Researcher: The target is a DUF2190 family protein from Comamonas: MSDSPAFEISPAHALARLQATANFADSGPAASTIALYDADERLLVTLTLTKPCGQIAEAGYLVLTQASGGGDMILTSGQAAIGVWATGDGQLIGRGLVTDEAGAGHFKLLGSTGTQLYAGGKAILGETRID

The starting nanobody is: QVQLVESGGGSVQAGGSLRLSCAASGSTSGFFAMAWFRQAPGKGREGVAVIRLKPRYADAVKGRFTISQDNAKNTLYLQMNSLKPEDTAMYYCAATSIYSDNSNPFIPEDYQYWGQGTQVTVSS

The predicted pose of the binder on its target:
Amino acid sequence: MSDSPAFEISPAHALARLQATANFADSGPAASTIALYDADERLLVTLTLTKPCGQIAEAGYLVLTQASGGGDMILTSGQAAIGVWATGDGQLIGRGLVTDEAGAGHFKLLGSTGTQLYAGGKAILGETRID
Amino acid sequence: QVQLVESGGGSVQAGGSLRLSCAASGSTSGFFAMAWFRQAPGKGREGVAVIRLKPRYADAVKGRFTISQDNAKNTLYLQMNSLKPEDTAMYYCAATSIYSDNSNPFIPEDYQYWGQGTQVTVSS
């Protein structure tokens, strides 16, 4: 059975959706965060984004920006698997998979150890694109 | 507003099975957490099962109950097997879109939305 075609939106409409996402993420006074969990639902680290949370690139995606250039401190060792993006006051924005820069995850981690995080170290957000 | 409506409760003999359903007015995948709580007469609400990132269960029901979601039907389920008289309670569906890093997912005050409840009665 062939699939019905999806409702297709124009490039201008897609841009408007991305701006709405960014505006929602930036609502209120506090910056949004990405909490990183392992497959067993253990919280490993929370990454704090800038406010505004990122920039919309000409290619049509929102590139997220971490507030600390040195990264966020990892509280628990583990292999990051799931990211949860929430507004500063806790409204869920979205969740998705975590990979290194080479993977297809929704949230990317920078560093030579892939998604493996070590307590006491720093987690640095790789190039993370929301589309 | 979000509405949650439970169904599937009833009376059953010990050892029997029931399947509870919770129909949500919005997408079940859009919540941070969805859960089942229960309340026996004269007691507080206690957590039974929750889905945040993965299914988690109260110790009293592990191995007997299974929580699941069907996002195409916007429905949360609780399959209850090997029922015991101690499982007799009003069962409530709950959901929240508020993220919390709290490791205990069974705090009723963390849930924004509640169903009306469905009664489960297990006779010996």
């Amino acid at each position: 059975m062939s699939d019905s075609p999806a409702f297709e939106i124009s490039p201008a409409h897609a841009l408007a959706r991305l701006q709405a996402t960014a505006n929602f993420a930036d609502s209120g006074p506090a910056a949004s965060t990405i909490a990183l969990y392992d497959a067993d639902e253990r919280l490993l680290v929370t990454l704090t984004l800038t406010k505004p949370c990122g920039q919309i690139a000409e290619a049509g995606y929102l590139v997220l920006t971490q507030a600390s250039g040195g990264g966020d401190m990892i509280l628990t060792s583990g292999q990051a698997a799931i990211g949860v993006w929430a507004t500063g006051d806790g409204q869920l924005i979205g969740r998705g998979l975590v990979t290194d820069e080479a993977g297809a995850g929704h949230f990317k981690l920078l560093g030579s150890t892939g998604t493996q995080l070590y307590a006491g170290g720093k987690a640095i957000l790789g190039e993370t694109r929301i589309d | 507003q979000v509405q949650l409506v439970e169904s599937g409760g009833g009376s059953v003999q010990a050892g029997g099975s029931l399947r509870l359903s919770c129909a949500a007015s919005g997408s079940t995948s859009g919540f941070f957490a969805m859960a089942w709580f229960r309340q026996a007469p004269g007691k507080g609400r206690e957590g039974v099962a929750v889905i945040r990132l993965k299914p988690r269960y109260a110790d009293a029901v592990k191995g007997r109950f299974t929580i699941s979601q069907d996002n195409a039907k916007n429905t949360l389920y609780l399959q209850m097997n090997s029922l015991k008289p101690e499982d007799t309670a009003m069962y409530y569906c709950a959901a929240t879109s508020i993220y919390s890093d709290n490791s205990n997912p069974f705090i009723p005050e963390d849930y924004q939305y509640w169903g009306q409840g469905t009664q489960v009665t297990v006779s010996s």

Where do they meet?

Modeller: Numbering runs sequentially along each chain, without an antibody scheme. In the binder's CDR1, Phe31 and Phe32 make backbone hydrogen bonds to target Arg95. In CDR2, Arg52, Lys54 and Arg56 form salt bridges with the target's Asp40/Glu41 loop. In CDR3, Ser97 and Tyr99 pair backbones with target Leu92 and Gly90. These structures are computed, so every binding effect is a prediction, not a measurement.

Researcher: Binder Tyr99 lies against target Ala35, Tyr37, Val84 and Ala86, hydrogen-bonding to Tyr37. Is Tyr99→Asp a neutral change?

Modeller: No, it's predicted to be very detrimental, with no reliable bound pose. A short, charged side chain probably covers this largely nonpolar patch poorly.

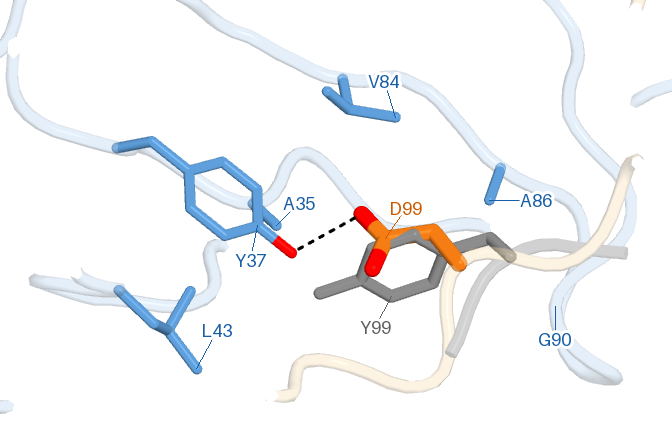
Tyr99→Asp, with the old side chain gray, the new one orange, and target residues including Ala35, Tyr37, Val84 and Ala86 blue. Each close-up shows one of several predicted models, with close polar atoms joined by dashes; the text counts only contacts that most of the models share.

Researcher: Binder Asp101 grazes target Tyr37 and Leu43, while Ser103 has no lasting contact. Should Asp101→Pro/Ser103→His be avoided?

Modeller: In this sequence, yes: predicted binding drops sharply. The mutant has no convincing placement, and those sparse contacts don't explain why.

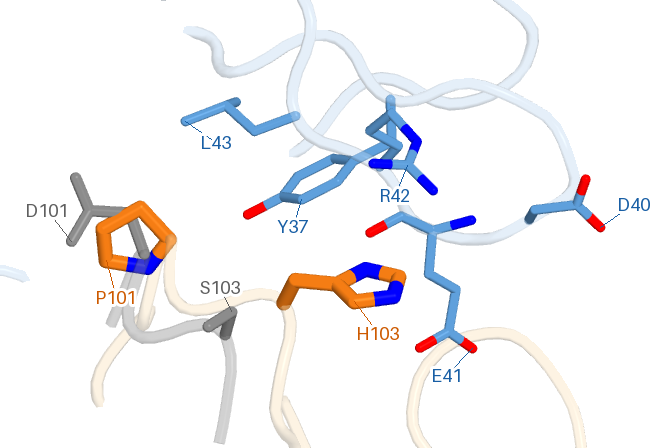
Asp101→Pro/Ser103→His with target Tyr37, Asp40, Glu41, Arg42 and Leu43.

Researcher: Binder Tyr99 still covers the target's Ala35 patch, and Asp101 skims target Tyr37 and Leu43. Is binding impaired by Tyr99→Arg/Asp101→Pro?

Modeller: Not at all; predicted binding is enhanced, and this becomes the parent sequence. Arg99 keeps the packing against target Ala35, Val84 and Ala86, adding hydrogen bonds to Thr33's side chain and the backbones of Thr33 and Val84. Pro101 makes only glancing contact. Binder Leu53 and Lys54 gain hydrogen bonds to target Glu41 and Ala39, and binder Ile98 meets target Gly90, though Lys54 loses its packing against target Asp40. Arginine plausibly covers the patch with its stem while its tip reaches polar partners, but its contribution isn't isolated.

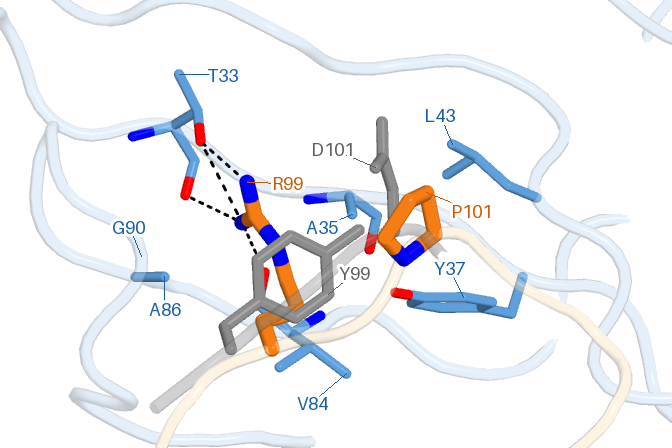
Tyr99→Arg/Asp101→Pro with target Thr33, Ala35, Tyr37, Leu43 and Val84.

Researcher: Binder Gly30 brushes target Leu92, Arg99 bonds to target Thr33, and Pro101 skims target Tyr37 and Leu43. Frankly, is Gly30→Phe/Arg99→Leu/Pro101→Trp bad news?

Modeller: Yes, modelled binding suffers badly, and no dependable pose emerges. Leucine cannot make arginine's side-chain hydrogen bonds, and the added rings may crowd the interface.

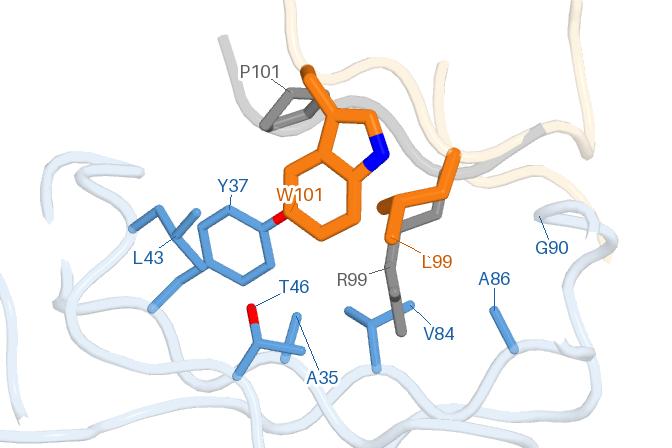
Arg99→Leu/Pro101→Trp with target Ala35, Tyr37, Leu43, Thr46 and Val84.

Researcher: Binder Phe32 and Arg99 both rest against target Val84. Would skipping Phe32→Asp/Arg99→Tyr mean missing a better binder?

Modeller: No, predicted binding declines steeply, leaving the pose uncertain. Placing a carboxylate against valine may be costly, on top of losing arginine's bonds.

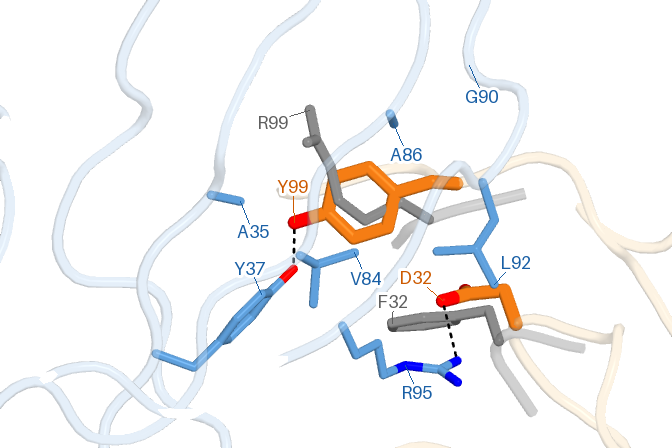
Phe32→Asp/Arg99→Tyr with target Ala35, Tyr37, Val84 and Arg95.

Researcher: Binder Ser100 hydrogen-bonds through its backbone to target Tyr37. Is Ser100→Trp neutral for binding?

Modeller: No, it's expected to be highly detrimental. No clear pose results. A backbone contact alone doesn't explain that; perhaps the loop cannot hold its shape around so large a ring.

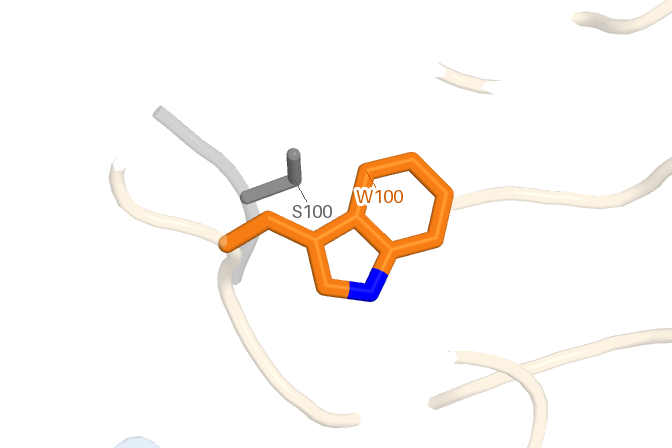
Ser100→Trp, with no target residue near enough to draw.

Researcher: Binder Leu53 nestles against target Tyr37, Glu41 and Ile82, while Arg99 and Ser100 bond to target Thr33 and Tyr37. Should Leu53→Gln/Arg99→Ser/Ser100→Ala be avoided?

Modeller: Yes, computed binding drops greatly. All three keep their own backbone hydrogen bonds, but Gln53 loses target Tyr37, Ser99 lacks arginine's side-chain contacts, and binder Arg52 loses its salt bridge to target Glu41. Backbone bonding alone seems insufficient.

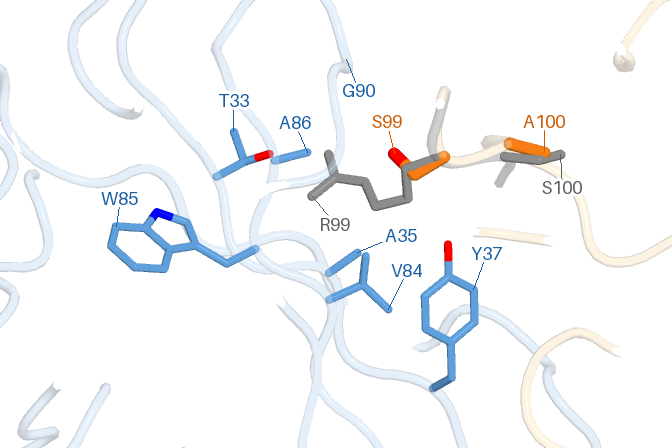
Arg99→Ser/Ser100→Ala with target Thr33, Ala35, Tyr37 and Val84.

Researcher: Binder Ser29 has no persistent contact, Arg99 spans the target's Ala35 patch, and Ser103 now leans on target Arg42. Does Ser29→Asp/Arg99→Tyr/Ser103→Thr impair binding?

Modeller: Yes, severely in the prediction, which offers no trustworthy pose. Losing arginine's bonds is a plausible cause, though the other mutations may contribute.

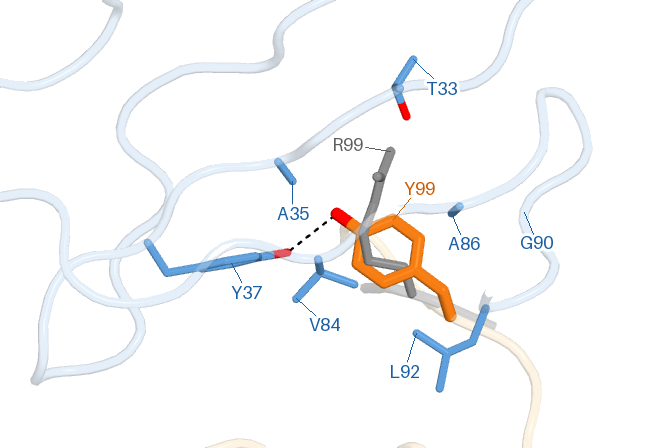
Arg99→Tyr with target Thr33, Ala35, Tyr37, Val84 and Ala86.

Researcher: Binder Leu53 contacts target Tyr37, Glu41 and Ile82, and Ser103 contacts target Arg42. Is Leu53→Tyr/Ser103→Arg bad news?

Modeller: Yes, predicted binding suffers heavily, and the placement is unresolved. Arg103 might repel target Arg42, or tyrosine might fit poorly.

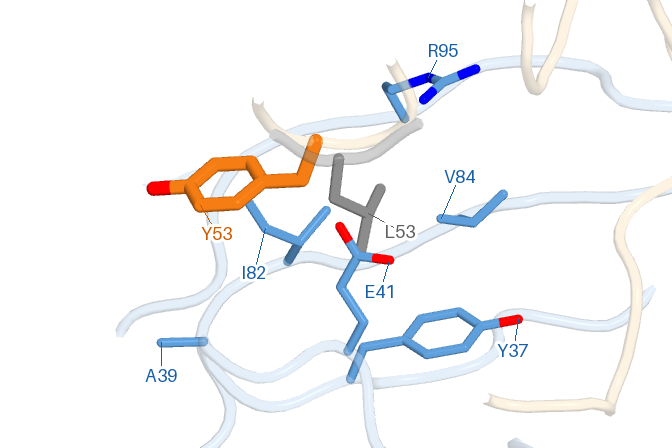
Leu53→Tyr laid onto the parent sequence's pose, with target Tyr37, Glu41, Ile82 and Val84.

Researcher: With binder Leu53 still against target Tyr37, Glu41 and Ile82, would dropping Leu53→Phe mean missing a better binder?

Modeller: Yes, keep it; it's predicted to bind better and becomes the parent sequence. Phe53 retains those contacts and reaches target Val84, probably filling the hydrophobic space more fully. That suggests the preceding mutant's trouble lies in tyrosine's hydroxyl or Arg103, rather than the ring.

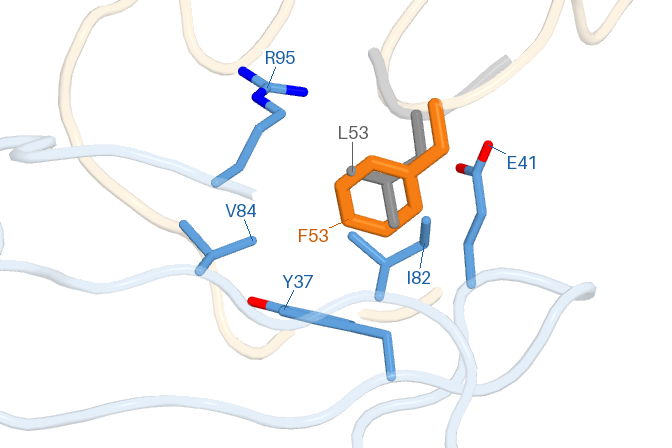
Leu53→Phe with target Tyr37, Glu41, Ile82 and Val84.

Researcher: Binder Ser103 touches target Arg42, while Pro108 and Asp110 have no regular target partner. Is Ser103→His/Pro108→Leu/Asp110→Glu neutral?

Modeller: No, it's predicted to be beneficial, and all three mutations join the parent sequence. His103 hydrogen-bonds to target Asp40's backbone and sits against Glu41 and Arg42; Leu108 and Glu110 remain unengaged. Histidine could explain the gain, but it isn't isolated, and it also appears in the poorly faring Asp101→Pro/Ser103→His, so context seems to matter.

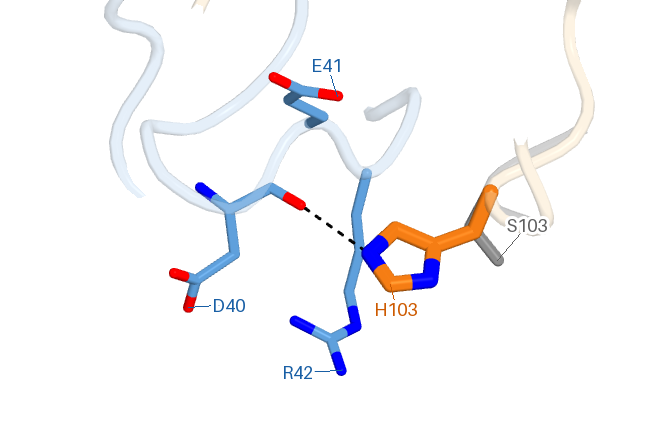
Ser103→His with target Asp40, Glu41 and Arg42.

Researcher: Binder Phe31 and Arg52 make backbone bonds to target Arg95, Arg52 also touches target Glu41, and Ile98 rests on target Gly90 and Gln91. Should Phe31→Trp/Arg52→Ser/Ile98→Leu be avoided?

Modeller: Yes, modelled binding plunges, with no credible pose. Removing positive charge beside the acidic loop may hurt, as may reshaping the other two side chains.

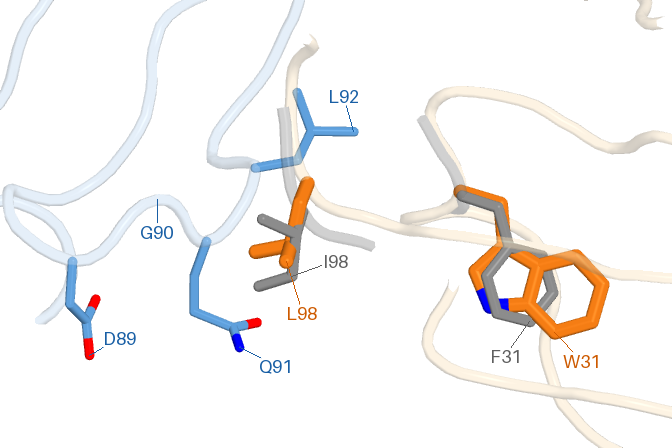
Phe31→Trp/Ile98→Leu with target Asp89, Gly90, Gln91 and Leu92.

Researcher: Binder Phe32 meets target Val84, Arg56 salt-bridges target Glu41, and Pro101 grazes target Tyr37 and Leu43. Is binding impaired by Phe32→Leu/Arg56→Lys/Pro101→Asp?

Modeller: Yes, it's predicted to be greatly impaired. Yet Leu32 touches target Val84 and Arg95, Lys56 keeps the bridge and bonds to target Asp40's backbone, Asp101 meets target Leu43, and binder Arg52 gains a bridge to target Glu41. Binder Ile98 and His103 lose packing against target Gly90 and Glu41, but the contacts don't readily explain so large a fall.

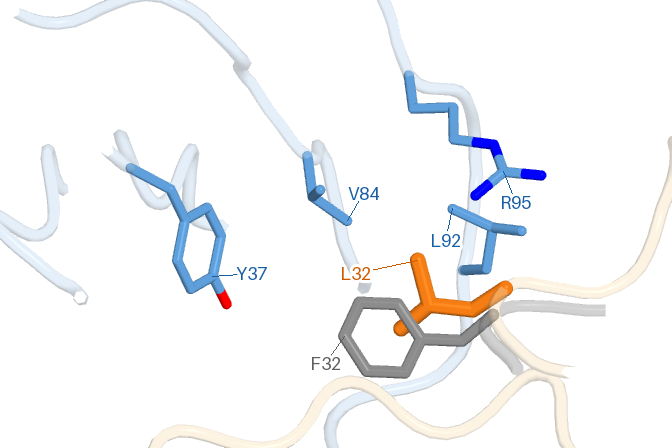
Phe32→Leu with target Tyr37, Val84, Leu92 and Arg95.

Researcher: Binder Ile98 lies on target Gly90 and Gln91, and Arg99 bonds to target Thr33 and Val84. Is Ile98→His/Arg99→Tyr bad news?

Modeller: Yes, predicted binding suffers. His98 bonds to target Asp89's backbone but loses Gln91. Tyr99 covers target Ala35, Ala86 and Gly90 without the Thr33 and Val84 bonds, a loss that may outweigh the gain.

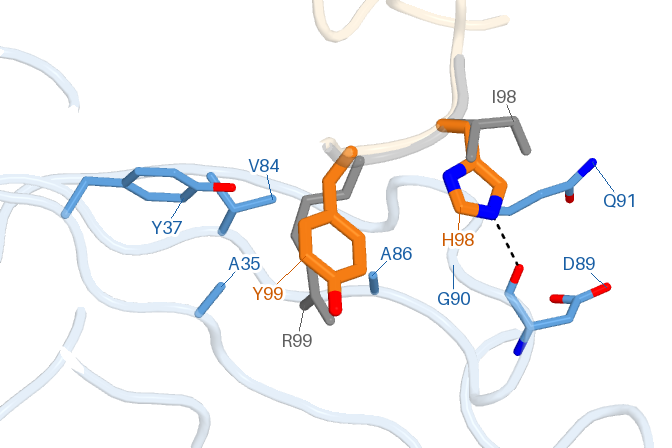
Ile98→His/Arg99→Tyr with target Ala35, Ala86, Asp89, Gly90 and Gln91.

Researcher: Binder Arg56 pairs with target Glu41, and Pro101 brushes target Tyr37 and Leu43. Would omitting Arg56→Tyr/Pro101→Ala mean missing a better binder?

Modeller: No, drop it; computed binding declines. Tyr56 holds no stable contact, binder His103 loses target Glu41, and Ala101 touches as lightly as proline. The missing salt bridge is a likely contributor.

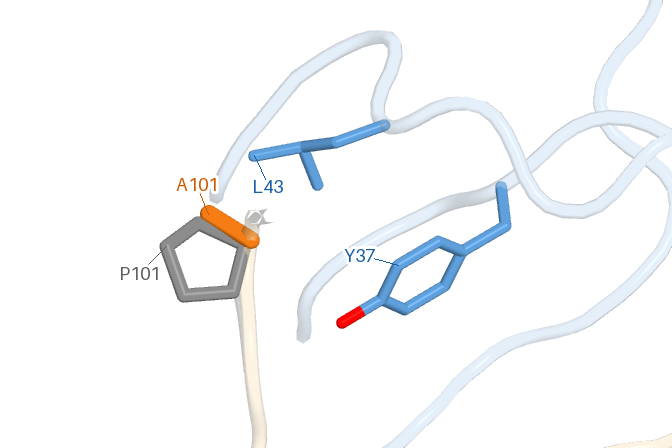
Pro101→Ala with target Tyr37 and Leu43.

Researcher: Which design comes out best overall?

Modeller: The one carrying Leu53→Phe/Tyr99→Arg/Asp101→Pro/Ser103→His/Pro108→Leu/Asp110→Glu. Its interface is confidently modelled, and it's predicted to bind far better than the start: QVQLVESGGGSVQAGGSLRLSCAASGSTSGFFAMAWFRQAPGKGREGVAVIRFKPRYADAVKGRFTISQDNAKNTLYLQMNSLKPEDTAMYYCAATSIRSPNHNPFILEEYQYWGQGTQVTVSS

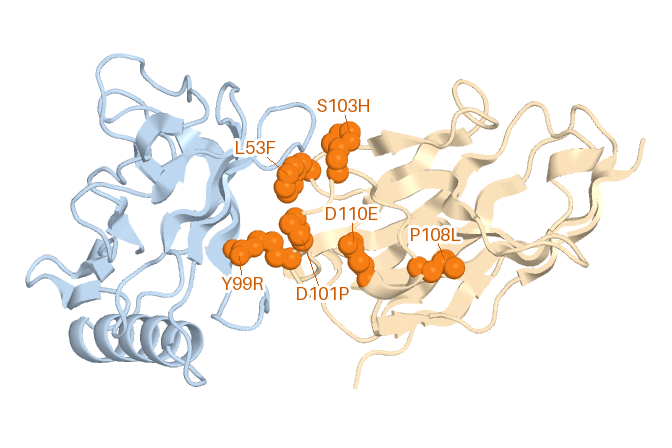
The final complex, target pale blue and binder pale orange, with side chains that differ from the start as orange spheres.

Researcher: What does this target want from a binder?

Modeller: The predictions favor nonpolar cover for its strands, with binder Phe32 on target Val84 and binder Phe53 across target Tyr37, Ile82 and Val84. At binder position 99 they favor arginine, long enough to cross target Ala35 and Ala86 and donate hydrogen bonds to Thr33. The target's Asp40/Glu41 loop appears to suit positive or hydrogen-bonding partners: binder Arg52, Lys54, Arg56 and His103. Backbone bonds from binder Phe31, Ser97 and Ser100, plus packing from Ile98, complete the interface.

They disfavor aspartate at binder position 99 and tryptophan at 100. Less certainly, since those mutations come in combinations, they disfavor polar replacements at 32 or 53 and removing positive charge from CDR2.